Nanobody design against an Aspergillus YggU family protein

The site on this Aspergillus YggU family protein posed a problem of mixed chemistry. Its strands displayed aliphatic and aromatic side chains among arginines and glutamates, so a binder had to cover greasy surface while accommodating charges of both signs. All structures here were predicted by computer, and all outcomes were calculated from their interfaces rather than measured.

Target sequence: MLRLLPQSLPKSASKLTPLYTLYLSCNTKPGARRPLPANASGTITAMRDDKVDVSVSAPPKDGEANTAVRRVFAKVFNTAPSNVEVIRGEKSREKVLRIEDLVLDFGRRELSGEERIEEGLRIVKGKLREHCL

Starting nanobody: QVQLQESGGGLVQAGGSLRLSCAASRSISNIVANNWYRQPPGMQRELVATINGDGSTNYADSVKGRFTISRDRARNTVYLQMNSLKPEDTGVYYCNAMELPPNSVELVDYWGQGTQVTVSS

Numbering ran sequentially along each chain, with no antibody scheme applied. In the starting model, the binder's CDR3 loop lay across target residues including Met1, Tyr23, Ile87, Arg88 and Val96. CDR1 also reached the target's Tyr23, while CDR2 and the framework met its Gln7 and Pro6, respectively.

1. With arginine in place of Ala33 in the binder's CDR1, the modelled interaction got stronger. Alanine had only grazed the target's Leu5, whereas arginine lay against it and formed a hydrogen bond to the backbone of the target's Pro6. A long hydrocarbon stem ending in hydrogen-bond donors probably suited this mix of greasy and polar surface. The change entered the working design.

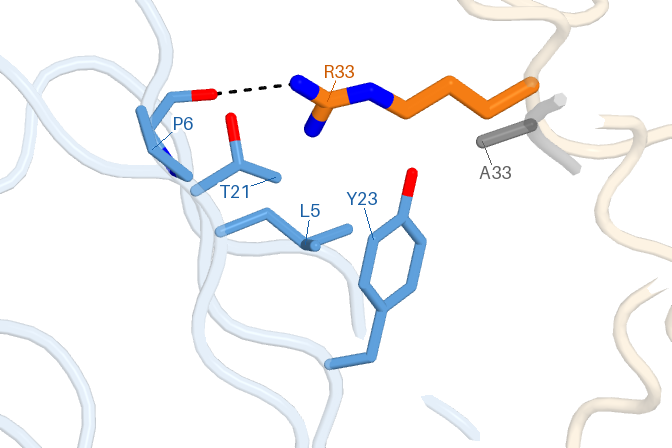
Arginine (orange) in place of Ala33 (gray), with the target's Leu5, Pro6, Thr21 and Tyr23 in blue. Dashes in these pictures mark polar contacts in a single prediction; the text goes by what most predictions agree on, which may be fewer bonds.

2. Aspartate in place of Glu106 in the binder's CDR3 left the modelled interaction about the same. Glutamate had rested on the target's Met1, which aspartate, one methylene shorter, hardly reached. That packing apparently contributed little, and the working design kept glutamate.

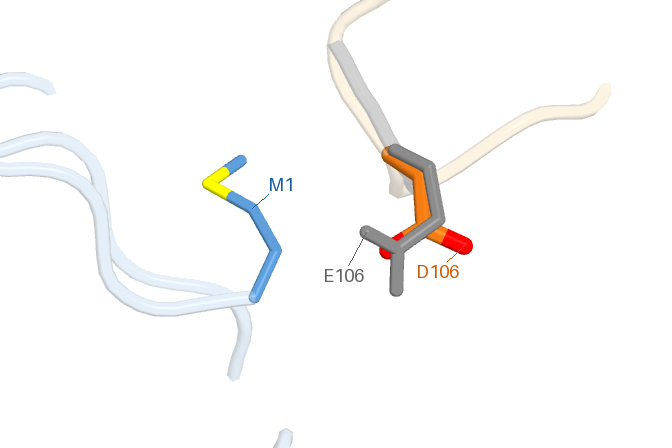
Aspartate in place of Glu106, beside the target's Met1.

3. Proline in place of Leu107 in CDR3 made the modelled interaction far weaker. Leucine had nestled against the target's Met1, Arg3 and Tyr23, but the variant could not be placed reliably on the target. Proline has less reach and restricts the backbone, and either property could have unseated the loop. Leucine stayed.

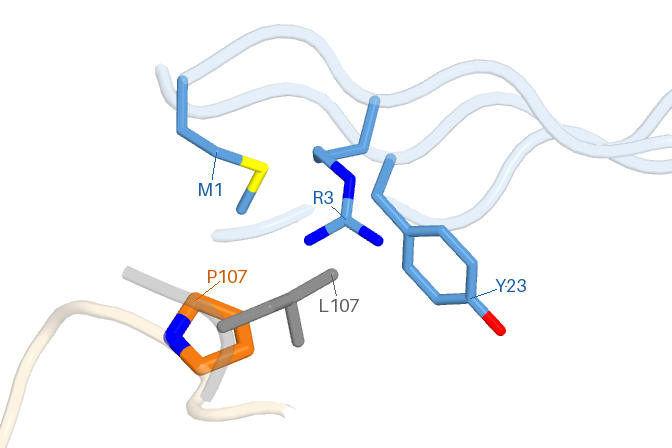
Proline in place of Leu107, overlaid on the earlier design's pose, with the target's Met1, Arg3 and Tyr23.

4. This round put alanine in place of Pro102 in CDR3, and the modelled interaction grew stronger. Proline had made only glancing contact with the target's Arg88, while alanine hydrogen-bonded to it through the backbone. The binder's Val32 also gained packing on the target's Ile87, though the binder's Asp61 lost a hydrogen bond to the target backbone at Lys11. Removing the ring may have let the loop settle more comfortably. Alanine was carried forward.

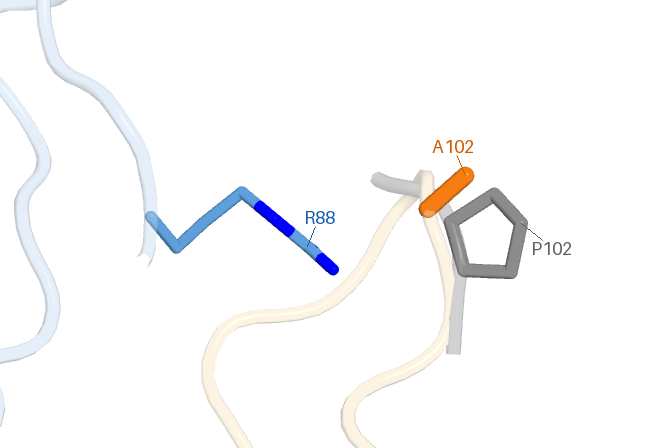
Alanine in place of Pro102, beside the target's Arg88.

5. Aspartate in place of Glu106 was tried again on the updated working design, and the modelled interaction held steady. As before, packing against the target's Met1 dwindled to a light touch. The nearby alanine seemed to have made this CDR3 position no more sensitive to length, and glutamate remained.

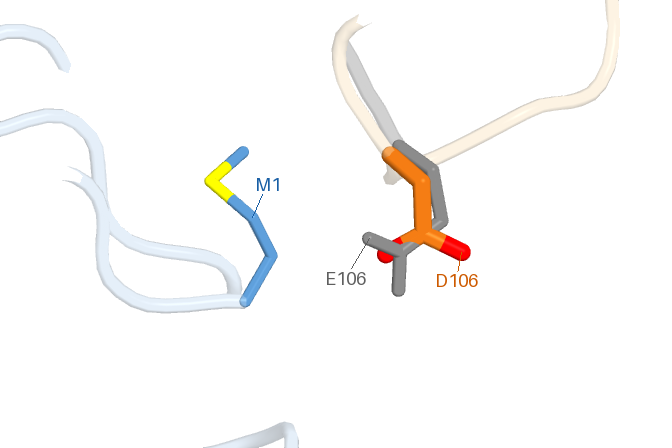
Aspartate in place of Glu106, shown with Met1 of the target.

6. The modelled interaction became much weaker with tyrosine in place of Met98 in CDR3. Methionine had touched both Leu5 and Tyr23 of the target, and tyrosine kept only Leu5. The binder's Arg33 exchanged packing on the target's Leu5 for contacts with its Thr21, and packing around the target's Gln7 and Pro10 was also altered. A rigid ring probably could not follow the contour that flexible methionine had filled. The change was dropped.

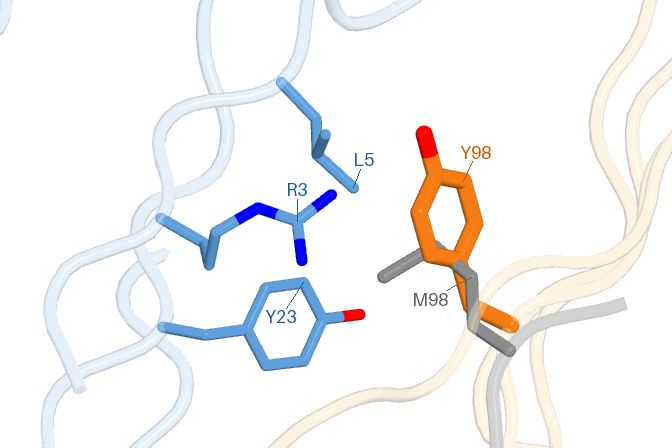
Tyrosine in place of Met98, with the target's Arg3, Leu5 and Tyr23.

7. Arginine in place of Leu100 in CDR3 gave a far weaker modelled interaction. Leucine had covered the target's Ile87, Arg88 and Val96, with its backbone hydrogen-bonded to Arg88. No dependable arrangement emerged for the variant, but a positive charge would plausibly be unwelcome on a greasy patch beside another arginine. The working design retained leucine.

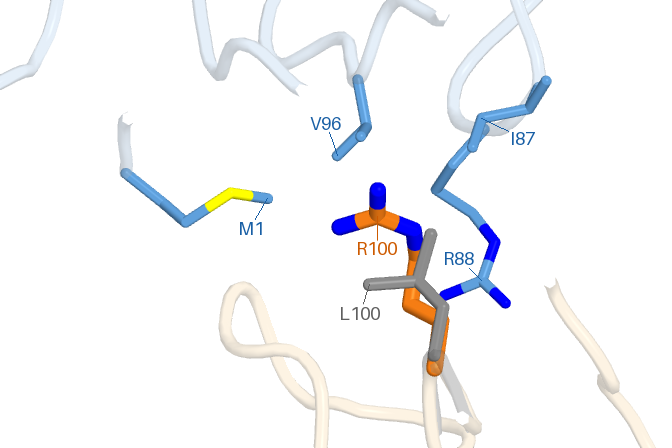
Arginine in place of Leu100, overlaid on the earlier design's pose, with the target's Met1, Ile87, Arg88 and Val96.

8. With valine in place of Pro101 in CDR3, the modelled interaction weakened sharply. Proline's backbone had hydrogen-bonded to the target's Arg88, whereas the variant's position on the target was uncertain. This ring, unlike the one at binder position 102, may have held the loop in a useful shape. Pro101 was kept.

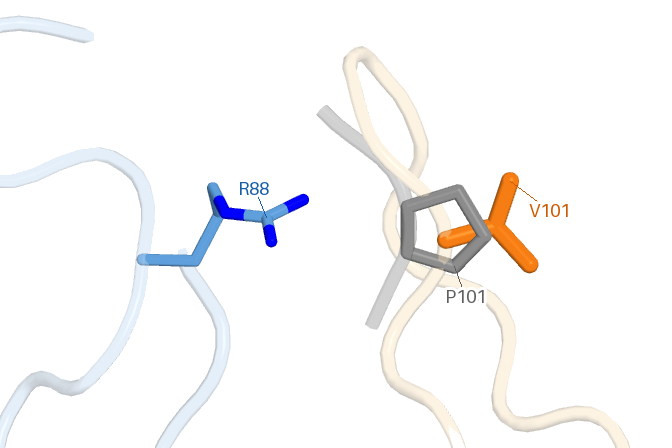
Valine in place of Pro101, beside the target's Arg88.

9. Phenylalanine in place of Leu100 in CDR3 made the modelled interaction weaker. The ring preserved leucine's contacts and added the target's Met1 and Tyr23, but the binder shifted. Its Val32 and Leu47 came off the target's Ile87 and Pro6, and its Asn52 lost a hydrogen bond to the target's Glu100, although its Asn58 gained one to the target backbone at Gln7. Making room for the ring seemed to cost more than the added contacts returned, so leucine stayed.

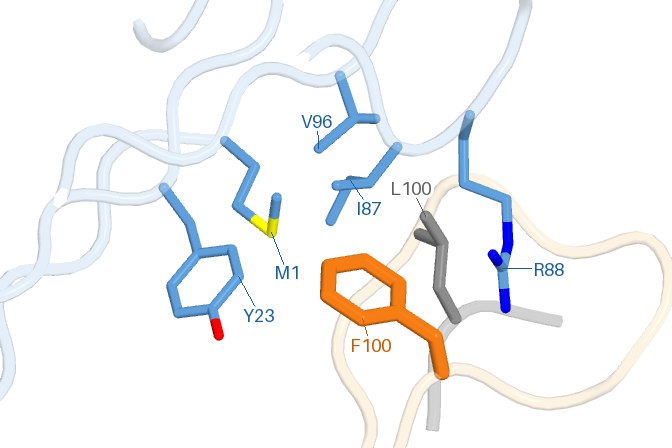
Phenylalanine in place of Leu100, among the target's Met1, Tyr23, Ile87, Arg88 and Val96.

10. Phenylalanine went in place of Val32 in CDR1, and the modelled interaction got far weaker. Valine had leaned on the target's Ile87 in the working design, while the variant yielded no trustworthy complex. The space may have been too tight for an aromatic ring, though there were no reliable contacts to confirm this. Valine was retained.

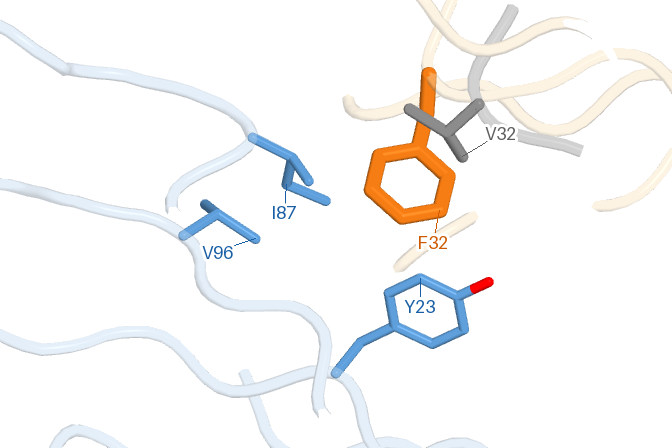
Phenylalanine in place of Val32, with the target's Tyr23, Ile87 and Val96.

11. Arginine in place of Asp54 in CDR2 produced a stronger modelled interaction. Aspartate had formed a salt bridge with the target's Arg98 while sitting near its negatively charged Glu85. Arginine reversed the arrangement, packing and pairing with Glu85 while lying near the like charge of Arg98. The binder's Arg33 also gained a hydrogen bond to the target's Thr21, and the binder's Ser62 met the target's Lys11. Glu85 appeared to be the more rewarding partner, perhaps because a long side chain could add packing to the charge pair. The working design took up this change.

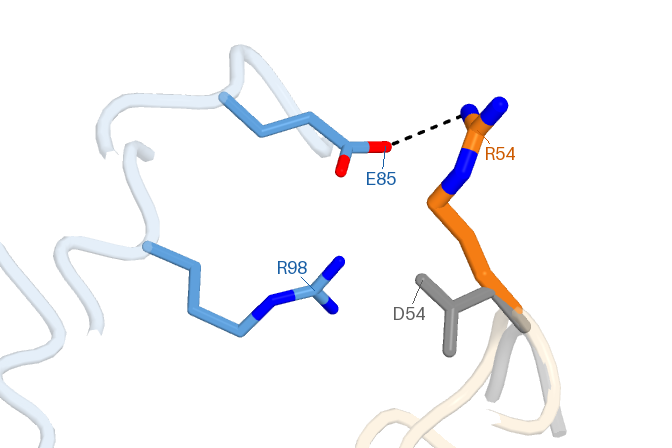
Arginine in place of Asp54, with the target's Glu85 and Arg98.

12. The modelled interaction was essentially unchanged by lysine in place of Arg54 in CDR2. Lysine kept the packing and salt bridge with the target's Glu85 and avoided the close approach to its Arg98. This suggested that reaching Glu85 with a positive charge mattered more than which group carried it. Arginine remained in the working design.

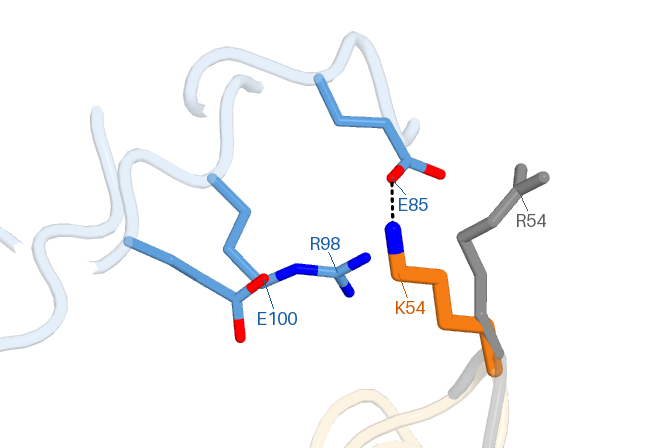
Lysine in place of Arg54, with the target's Glu85, Arg98 and Glu100.

13. Serine in place of Asn58 in CDR2 made no appreciable difference to the modelled interaction. Asparagine had both packed against and hydrogen-bonded to the target's Gln7, and serine kept only the packing. The bond was probably worth little, as often happens where water can substitute. Asparagine stayed.

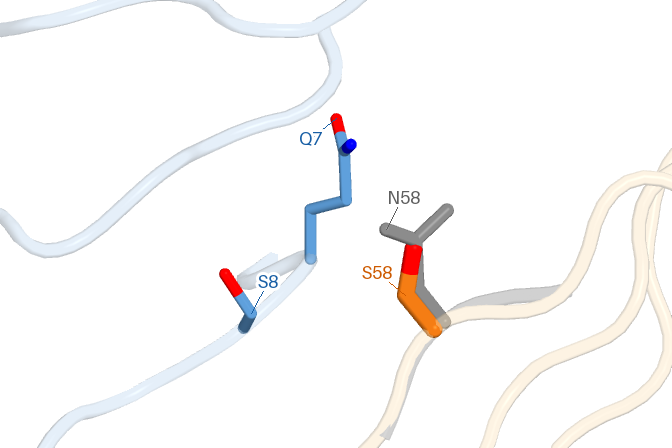
Serine in place of Asn58, beside the target's Gln7 and Ser8.

14. With isoleucine in place of Leu100 in CDR3, the modelled interaction became much weaker. Isoleucine held on to the target's Ile87 and Arg88 but traded Val96 for Tyr23. Hydrogen bonds were reshuffled elsewhere: some appeared, while those from the binder's Arg33 and Asn52 to the target's Thr21 and Glu100 vanished. Since isoleucine differs from leucine only in branching, this round and the others at the position pointed to a need for shape as well as greasiness. The change was discarded.

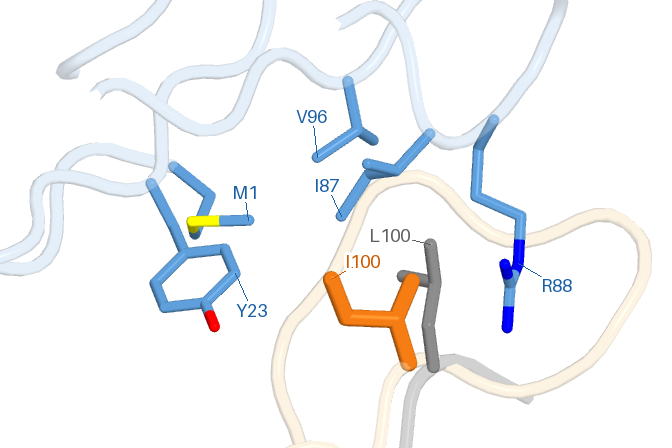
Isoleucine in place of Leu100, among the target's Met1, Tyr23, Ile87, Arg88 and Val96.

15. Tryptophan in place of Pro101 in CDR3 greatly weakened the modelled interaction. The backbone hydrogen bond to the target's Arg88 survived, but the large ring found nothing on the target to rest against. The binder's Met98 and Ser62 lost their packing on the target's Tyr23 and Lys11. As with valine, the likely cost was losing proline's restraint on the loop, and proline was kept.

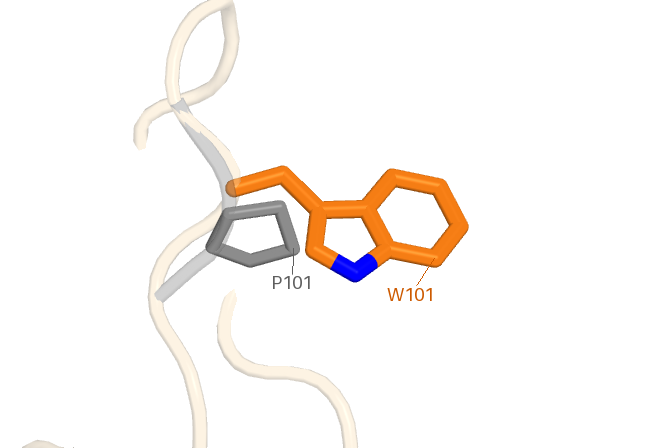
Tryptophan in place of Pro101, with no target residue near enough to be drawn.

16. Tyrosine in place of Arg33 in CDR1 left the modelled interaction far weaker. Arginine's hydrogen bonds to the target's Pro6 backbone and Thr21 gave way to packing on its Leu5 and Tyr23. New hydrogen bonds formed elsewhere, but the binder's Asn52 lost its bond to the target's Glu100, and the binder's Asp61 lost its hold on the target's Leu9 and Pro10. Aromatic packing seemed a poor substitute for arginine's polar reach, which alanine had also lacked. Arginine stayed.

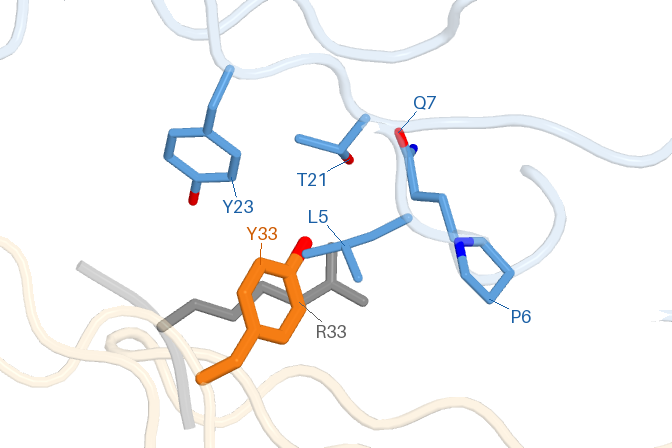
Tyrosine in place of Arg33, with the target's Leu5, Pro6, Gln7, Thr21 and Tyr23.

The best design overall was the working design from round 11, with arginine in place of Ala33, arginine in place of Asp54 and alanine in place of Pro102. Its modelled interaction was far stronger than that of the starting nanobody, and its interface was predicted with confidence.

Final sequence: QVQLQESGGGLVQAGGSLRLSCAASRSISNIVRNNWYRQPPGMQRELVATINGRGSTNYADSVKGRFTISRDRARNTVYLQMNSLKPEDTGVYYCNAMELPANSVELVDYWGQGTQVTVSS

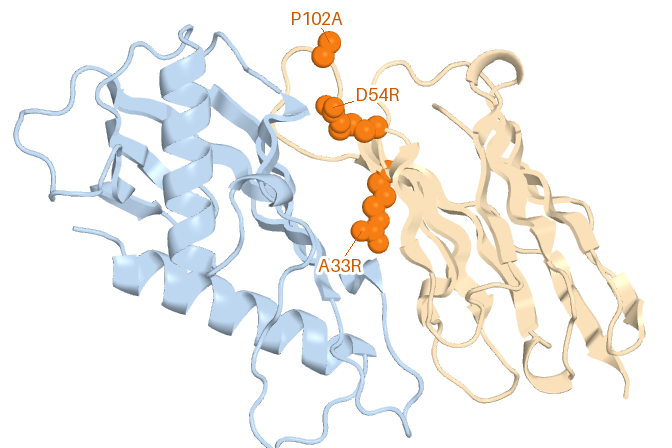
The whole final complex, with the target pale blue, the binder pale orange and the side chains that differ from the start as orange spheres.

The predictions favored a closely fitted hydrophobic center. The binder's Leu100 lay on the target's Ile87, Arg88 and Val96, while the binder's Val32, Met98 and Leu107 gathered around the target's Tyr23. Aliphatic or flexible side chains of these particular shapes were preferred over every replacement tried. The CDR3 backbone hydrogen-bonded to the target's Arg88 at binder positions 100, 101 and 104, and the loop fared best with proline at 101 and alanine at 102, although alanine's own bond was not evident in the final model.

Around that center, the predictions favored long, positively charged side chains on the binder: arginine at 33 to reach the target's Pro6 backbone and Thr21, and arginine or lysine at 54 to pair with its Glu85. Binder positions 58 and 106 tolerated shorter polar residues, and the salt bridge from the binder's Asp109 to the target's Arg3 went untested. The predictions argued against aromatic rings at binder positions 32, 33, 98, 100 and 101, against arginine or isoleucine at 100, and against removing proline at 101 or introducing it at 107.